The binder covered a patch on an acetyltransferase from Rhodobacterales made up of one face of a helix, the neighbouring strands and loops, and both ends of the chain. All structures and binding outcomes here were predicted by computation, and none was measured in an assay.

Target sequence: MSAPAAPGQPVLTYRPLGPADAPRLHEIGSDWAVVRQLGGWPWPPDRAFTESRSKPYEGGEGFVWGVFEGGRLVGSVGVTRREIGYMFDLADRGRGIARAAVDAAIGFAFASWDWPEIRATTWADNPASARVLARAGFVHWSTRYERSKARRLPVLLHRHRLTRARWEAGR

Starting antibody Fv: VH: EVKLQESGGGLVQPGGSMKLSCVASGFDIYFAFLSWVRQSPEKGLEWVAEIKAKAVKYATHYAESVKGKFIISRDDSKSRLYLQMNSLRAEDTGIYYCVLNDYVNGYFAYWGQGTSVTVSS VL: DIQLTQSPAFMAASPGEKVTITCSVSSSVSNRKFHWYQQKSETSPKPWIYGASKLASGVPVRFSGSGSGTSYSLTISSMEAEDAATYYCQQSTFKPKTFGGGTKLEIK

Computed backbone of the complex, before any changes:
Amino acid sequence: MSAPAAPGQPVLTYRPLGPADAPRLHEIGSDWAVVRQLGGWPWPPDRAFTESRSKPYEGGEGFVWGVFEGGRLVGSVGVTRREIGYMFDLADRGRGIARAAVDAAIGFAFASWDWPEIRATTWADNPASARVLARAGFVHWSTRYERSKARRLPVLLHRHRLTRARWEAGR
Amino acid sequence: EVKLQESGGGLVQPGGSMKLSCVASGFDIYFAFLSWVRQSPEKGLEWVAEIKAKAVKYATHYAESVKGKFIISRDDSKSRLYLQMNSLRAEDTGIYYCVLNDYVNGYFAYWGQGTSVTVSS
Amino acid sequence: DIQLTQSPAFMAASPGEKVTITCSVSSSVSNRKFHWYQQKSETSPKPWIYGASKLASGVPVRFSGSGSGTSYSLTISSMEAEDAATYYCQQSTFKPKTFGGGTKLEIK
């Protein structure tokens, strides 16, 4: 909400997810092209799981935002356990939404807590997500095979990090 | 459209107390960082206090000049921000603004119109 | 606390004139954490330039900001009557956040 959008970027609003968001969140989470690129979302789609995520985050430090454009839910972004994660409707791809949401979430996280860094992961066959993270200042630091929950097999996983010092210096 | 509207100012004697209120609309207060900033001819613009979002357990911070005598608080269910001012002195005279912080860059993104506080001996 | 010293404290400019307002900071601050506000009579300050050089929403392109470290400036390429106001600089690198004393700009 508080960070202004760069010129030419989408106008987004952020709020906690609630039960009324579950149907739309489930639509996003029922697209294999989306879910195969996530680490913590089930496949096949599980409505009970989606409903469990359609409420304010209540774990220790951290947060999860619903991401809205014109009142319509287009995805979510959060930083929990000092790791950023996000998912967005494939139909909304290519309009700078993920970049704007990731930038805002990083800013909120570093403003809220004294964390020295934020972590992220991307599957190697998702270069678009790696580019979003790179543009936000994340630095790739390792790659290894990890079991994908949704795909049920080992997949090459890139590990990224963004230190507070680097975030303060860049943008 | 973001709107912030202060109330509760007025004239008060030195040593007195006063509680300012601010009604907020047009944004989701749940993730908002809110501040009070004051303005006087002698000291210009001066940040007074900040209260962070619920996710940060409403952590508060105060300017040294008001620490121990002012208390910032908020009621998200009513979309309100408060400033309880105690032990007021002439130097606390000024216009008090309710502001919505930009937490990424640290500037004060939206301001109310202000409420006037006069501490007159 | 970080002190910001604005220069000049007062100035007047004719329509079309180039205007430069400076802000000197007592310790080096980050560009990203340096900002300008415009305040007109009887109104609250408005964000004008943030992160040293980025224009806030609705600010005319004749305004620009520059600088780094301990020295920053706000420039109006061609003065217009509506630009008459008081301009304040502000840093948010160090706590507490602090403001300059203001530069009152008038139209001739």

The prefixes H: and L: mark the binder's heavy and light chains, each numbered sequentially, and target residues have no prefix. At the start, H:F31, H:F33, H:A53 and H:Y103 surrounded F108 on the helix, while L:R32 reached the target's C-terminal end. Each candidate was made from and compared with the reference, meaning the best design up to that point.

In the first candidate, H:F33V and H:Y103M sharply reduced predicted binding. H:F33 in CDR-H1 had covered F108, A111 and S112, and H:Y103 in CDR-H3 had lain against G107, F108 and A111. Without the two rings, the binder could not be placed reliably. Small helix residues such as glycine and alanine leave room for broad side chains, which valine and methionine may have replaced poorly.

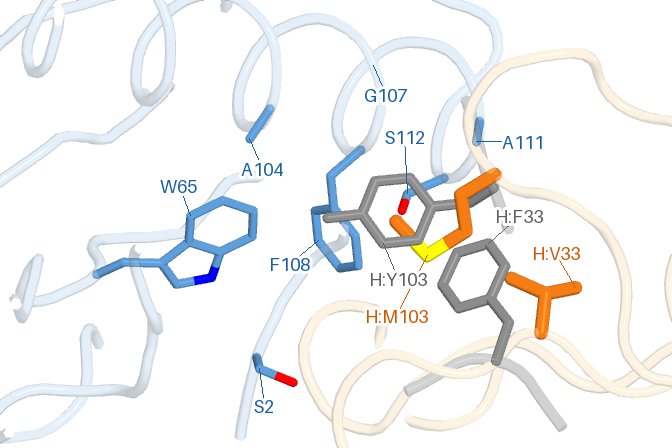
H:F33V and H:Y103M beside G107, F108, A111 and S112, with old side chains in gray, new ones in orange and target residues in blue. The close-ups each come from a single predicted structure, whose polar contacts are dashed; the text goes by what most predictions agree on, which may be fewer bonds.

Carrying H:A55I and H:V56F, the next candidate was expected to bind the target far less readily. In CDR-H2, H:A55 had grazed G62 and W113, and H:V56 had rested on S112 and W113. No dependable binding geometry emerged, perhaps because this edge had no space for the combined bulk.

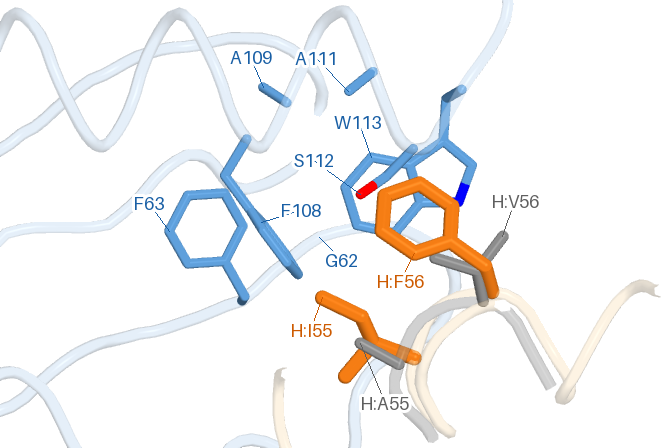
H:A55I and H:V56F laid onto the reference pose, near G62, S112 and W113.

With L:K33F, the binder likely ranked above the reference. The CDR-L1 lysine had only brushed W167 and E168, whereas phenylalanine packed against both. Elsewhere, L:R32 gained packing against E168, as did H:L100 against M1. A flat ring probably matched the tryptophan better than a flexible, charged chain had. This candidate became the reference.

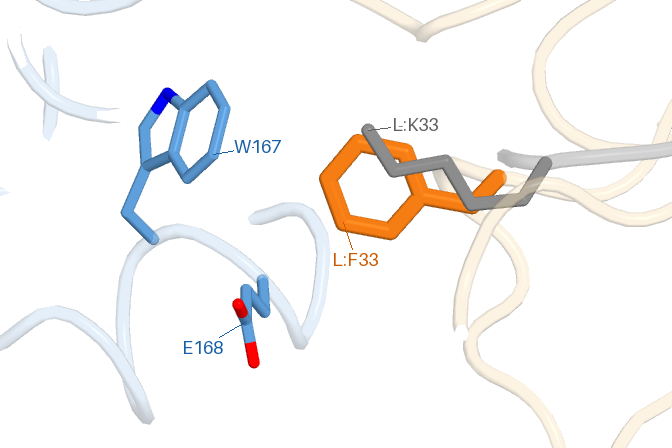
L:K33F beside W167 and E168.

H:F31M was annotated as roughly neutral for predicted affinity. The CDR-H1 phenylalanine had touched R15, P16, W65 and F108. Methionine kept P16 and W65, and the neighbouring H:Y30 picked up R15, which may have compensated. The position seemed to tolerate another sizeable hydrophobic residue, but the mutation was not carried forward.

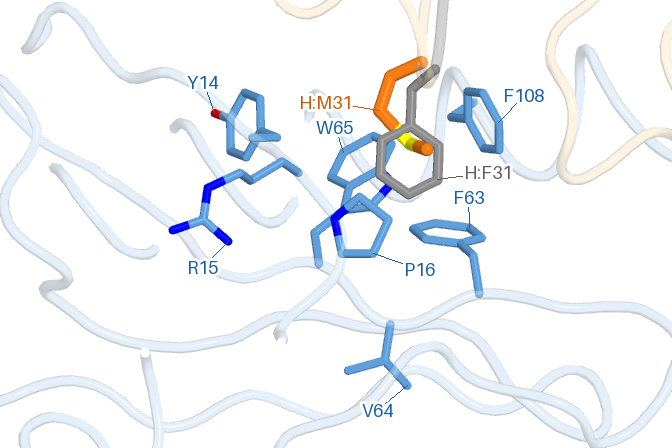
H:F31M among R15, P16, W65 and F108.

Together, L:S30R and L:R32N reduced modelled binding. L:S30 exchanged a hydrogen bond to the E168 backbone for an arginine salt bridge with that residue. L:R32 had bonded to the W167 backbone and lain along W167, E168 and G170; asparagine bonded instead to the backbones of E168, A169 and R171. The binder shifted, and CDR-H1 gained Y14 but lost packing against M1, R15 and P16. The new polar contacts apparently did not repay those losses.

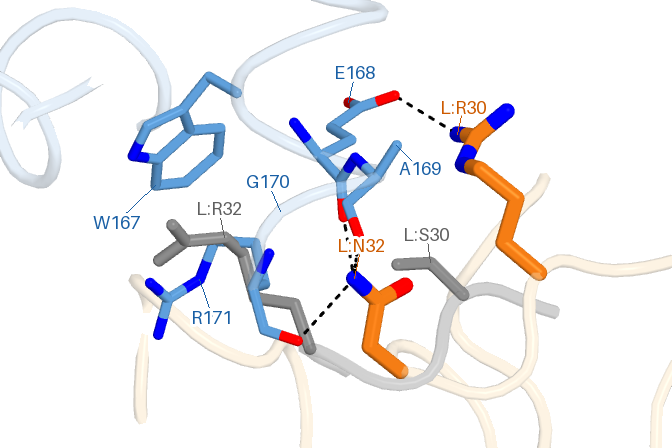
L:S30R and L:R32N along the stretch from W167 to R171.

Given H:D28Q, H:F31D and H:Y103V, the binder was predicted to engage the target much less readily. H:D28 had only skimmed Y14 and R15, but H:F31 and H:Y103 had both pressed on W65 and F108, and the tyrosine had also hydrogen-bonded to the M1 backbone. The candidate found no convincing placement. A charge beside this hydrophobic patch and the loss of both rings were plausible causes.

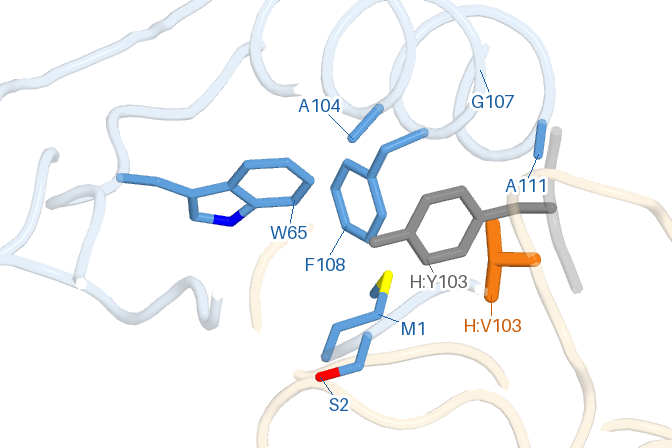
H:Y103V near M1, W65, G107 and F108.

With H:V104Y and L:R32W, the candidate likely fell far below the reference as a binder. In CDR-H3, tyrosine packed against G107 and W167, which valine had scarcely reached. Tryptophan leaned on R171 and gave up the arginine's hold on W167, E168 and G170. The binder moved, parting H:Y103 from W65, so the added bulk may have made local contacts at the expense of the overall fit.

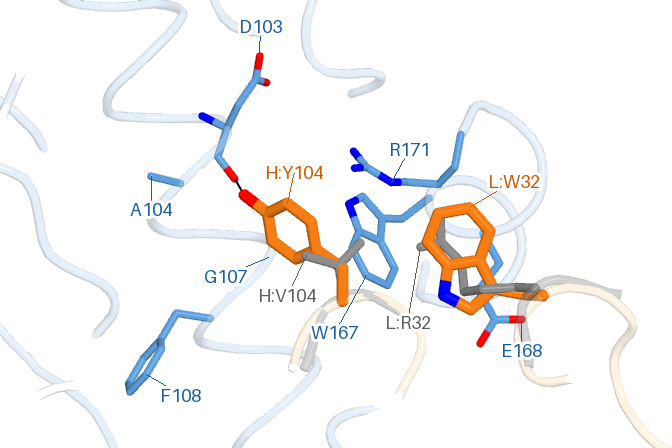
H:V104Y and L:R32W near G107, W167 and R171, with the reference binder laid onto the new pose.

In combination, H:A53D, H:L100M and L:R32L greatly weakened computed binding. H:A53 had sat against F108, H:L100 against M1, and L:R32 along the C-terminal end. The resulting complex was too uncertain to read contacts from. Aspartate is costly to bury against a phenyl ring and a leucine side chain cannot donate a hydrogen bond, so either could have contributed.

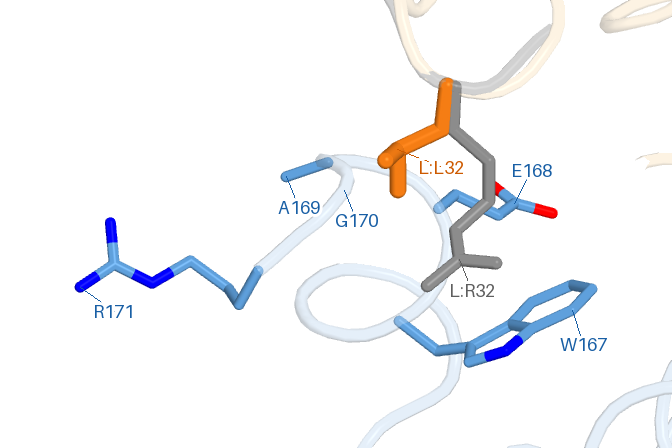
L:R32L laid onto the reference pose, beside W167, E168 and G170.

After L:S30A and L:R32N, the binder was expected to bind less readily. The hydrogen bonds to the E168 and W167 backbones both disappeared, leaving alanine in faint contact with E168 and asparagine with G170 and R171. The smaller pair seemed unable to hold this end of the target.

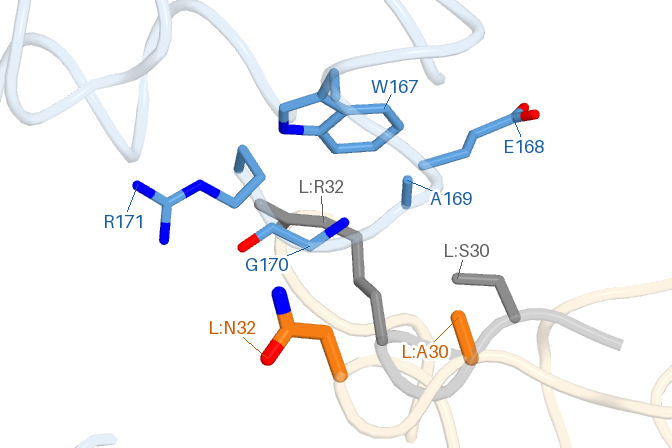
L:S30A and L:R32N near W167, E168, G170 and R171.

The annotation for H:F33I with H:Y103D was a large drop in predicted affinity. The original rings had together spanned M1, W65 and the helix face from G107 to S112, and the candidate had no trustworthy docked arrangement. As in the first candidate, both aromatics were gone, and here a carboxylate facing a mostly nonpolar surface probably added to the cost.

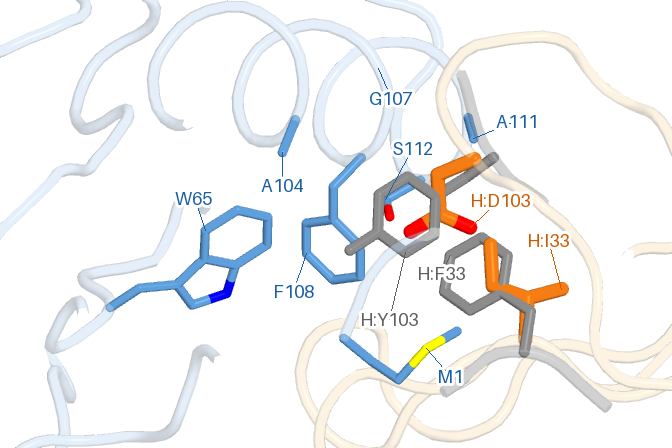
H:F33I and H:Y103D with W65, G107, F108, A111 and S112.

On its own, H:Y103N lowered predicted binding. Asparagine lost the hydrogen bond to M1 and the packing against W65, and made only glancing contact with M1, G107, F108 and A111. H:F27 also came away from M1. This single mutation showed that the tyrosine itself mattered, presumably because its ring filled space that a short amide could not.

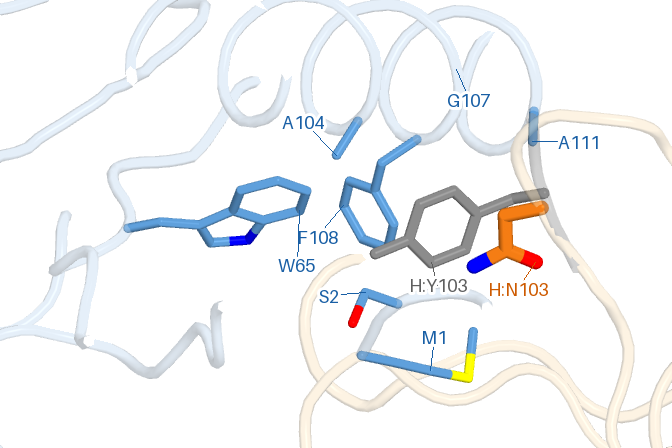
H:Y103N near M1, W65, G107 and F108.

With H:D28S, H:A53P and L:S30F, the binder likely placed above the reference. Serine at H:28 stayed peripheral, grazing M1 instead of Y14 and R15, and proline kept the alanine's contact with F108, although H:A55 lost its own. Phenylalanine at L:30 traded a backbone hydrogen bond for packing against E168 and A169. That broader contact may have helped, as may a stiffer CDR-H2, but no mutation was tested alone. All three entered the reference.

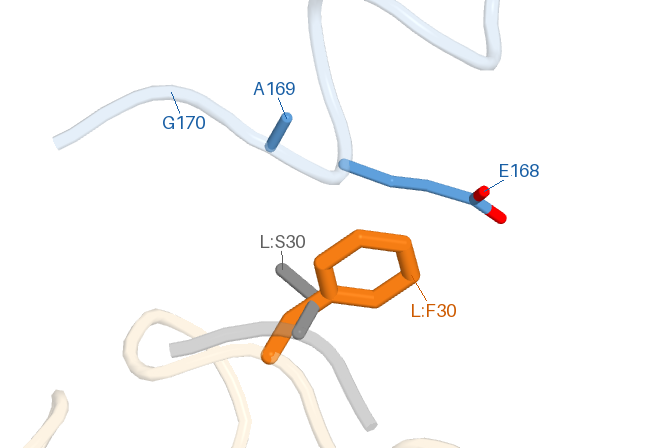
L:S30F beside E168, A169 and G170.

Bearing L:F33V and L:K54W, the binder was modelled as binding less readily. Valine no longer reached W167 and hardly met E168. In CDR-L2, tryptophan settled against R171, which lysine had only brushed. That gain apparently did not make up for removing the ring, in line with the earlier benefit of L:K33F.

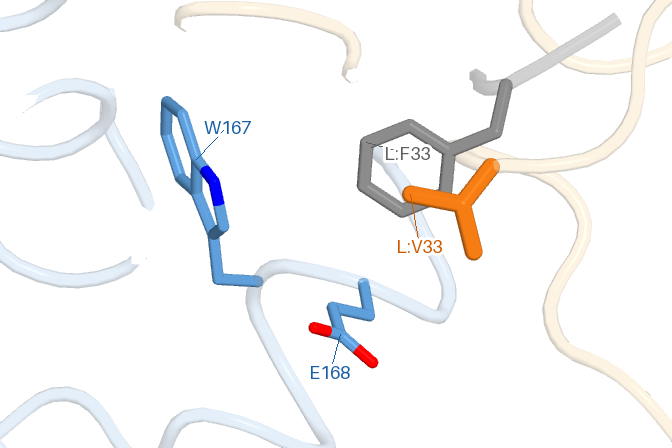
L:F33V beside W167 and E168.

H:N105Y with H:A109L was annotated as affinity-enhancing in the prediction. Both lay in CDR-H3. Leucine extended the alanine's contact with P4 to include A3, while tyrosine lightly touched R171 where asparagine had had no stable partner. H:Y103 also gained packing against S2 and A104. Fuller coverage of the target's N-terminus was a plausible reason, though the two effects were not separated. Both mutations were carried forward.

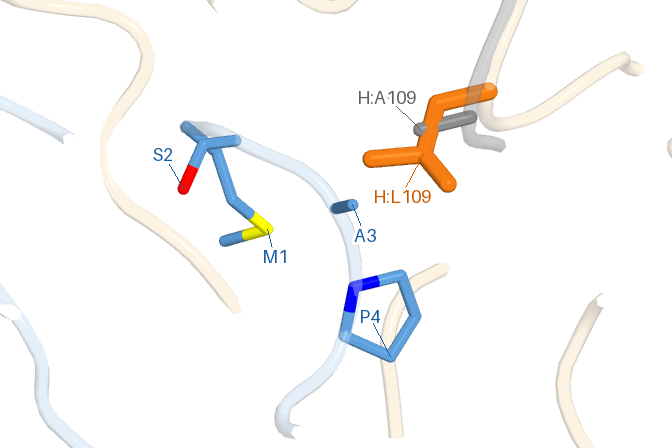
H:A109L beside M1, S2, A3 and P4.

In this new reference, H:F33W and H:Y103L reduced computed binding. Tryptophan kept the phenylalanine's contacts with F108, A111 and S112. Leucine touched M1, F108 and A111 but lacked the tyrosine's packing against S2, W65, A104 and G107. The contacts pointed to the missing tyrosine, without excluding a cost from the larger ring at H:33.

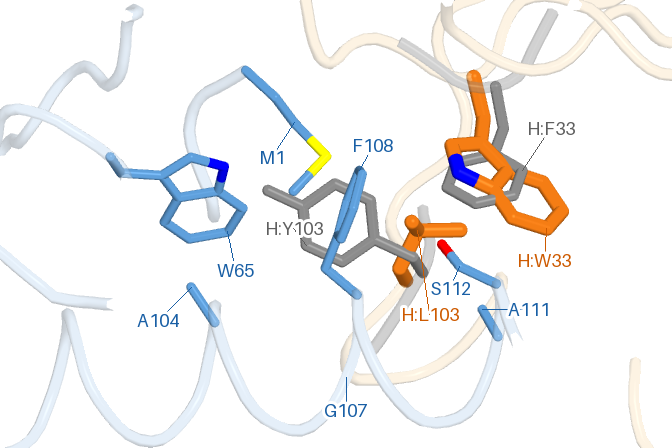
H:F33W and H:Y103L with W65, A104, G107, F108, A111 and S112.

Mutated to carry H:F33E, H:K52H and H:P53R, the binder was expected to bind far less readily. H:F33 and H:P53 had both rested on F108, with H:K52 at the fringe of A111 and S112. No reliable complex formed in the model, possibly because two charged side chains now stood where nonpolar ones had covered F108.

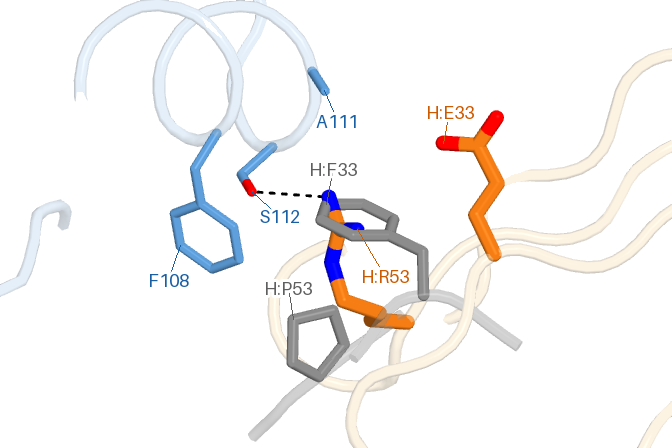
H:F33E and H:P53R near F108, A111 and S112.

With L:Y50L, the binder likely ranked far below the reference. Neither residue at this framework position made steady contact with the target, so direct contacts did not explain the result. Elsewhere, H:Y103 lost its packing against W65 and A104, and L:R32 packed against G170 instead of W167. The tyrosine may have supported the binding loops from behind.

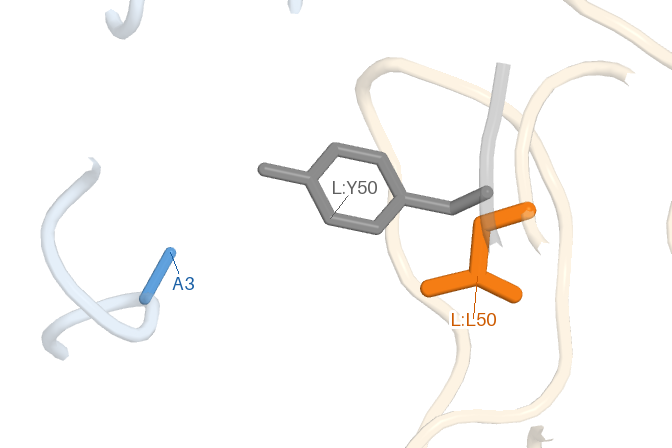
L:Y50L with target residue A3.

The best design overall was the candidate that added H:N105Y and H:A109L to the earlier L:K33F, H:D28S, H:A53P and L:S30F. It ranked far above the start as a predicted binder, and its interface was modelled with confidence.

Final sequence: VH: EVKLQESGGGLVQPGGSMKLSCVASGFSIYFAFLSWVRQSPEKGLEWVAEIKPKAVKYATHYAESVKGKFIISRDDSKSRLYLQMNSLRAEDTGIYYCVLNDYVYGYFLYWGQGTSVTVSS VL: DIQLTQSPAFMAASPGEKVTITCSVSSSVFNRFFHWYQQKSETSPKPWIYGASKLASGVPVRFSGSGSGTSYSLTISSMEAEDAATYYCQQSTFKPKTFGGGTKLEIK

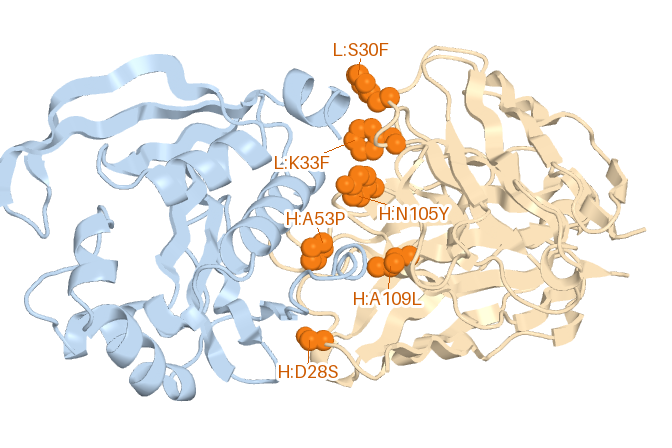
The whole final complex, with the target in pale blue, the binder in pale orange and side chains that differ from the start as orange spheres.

Taken together, the predictions favored a nonpolar, largely aromatic cover over F108, W65 and the adjoining helix face. This meant tyrosine at H:103, phenylalanine at H:33, phenylalanine or methionine at H:31, and a compact alanine or proline at H:53. At the target's C-terminal end they favored phenylalanine at L:33 against W167 and arginine at L:32 bonded to the backbone. Phenylalanine at L:30 over E168 and A169, and leucine at H:109 over A3 and P4, belonged to favored combinations. Of these positions, only H:31, H:103 and L:33 were tested singly.

The predictions disfavored candidates that put charges around F108, stripped the central rings, enlarged H:55 and H:56 together, or replaced L:R32, even when new contacts appeared. They also favored keeping L:Y50, although it had no steady contact with the target.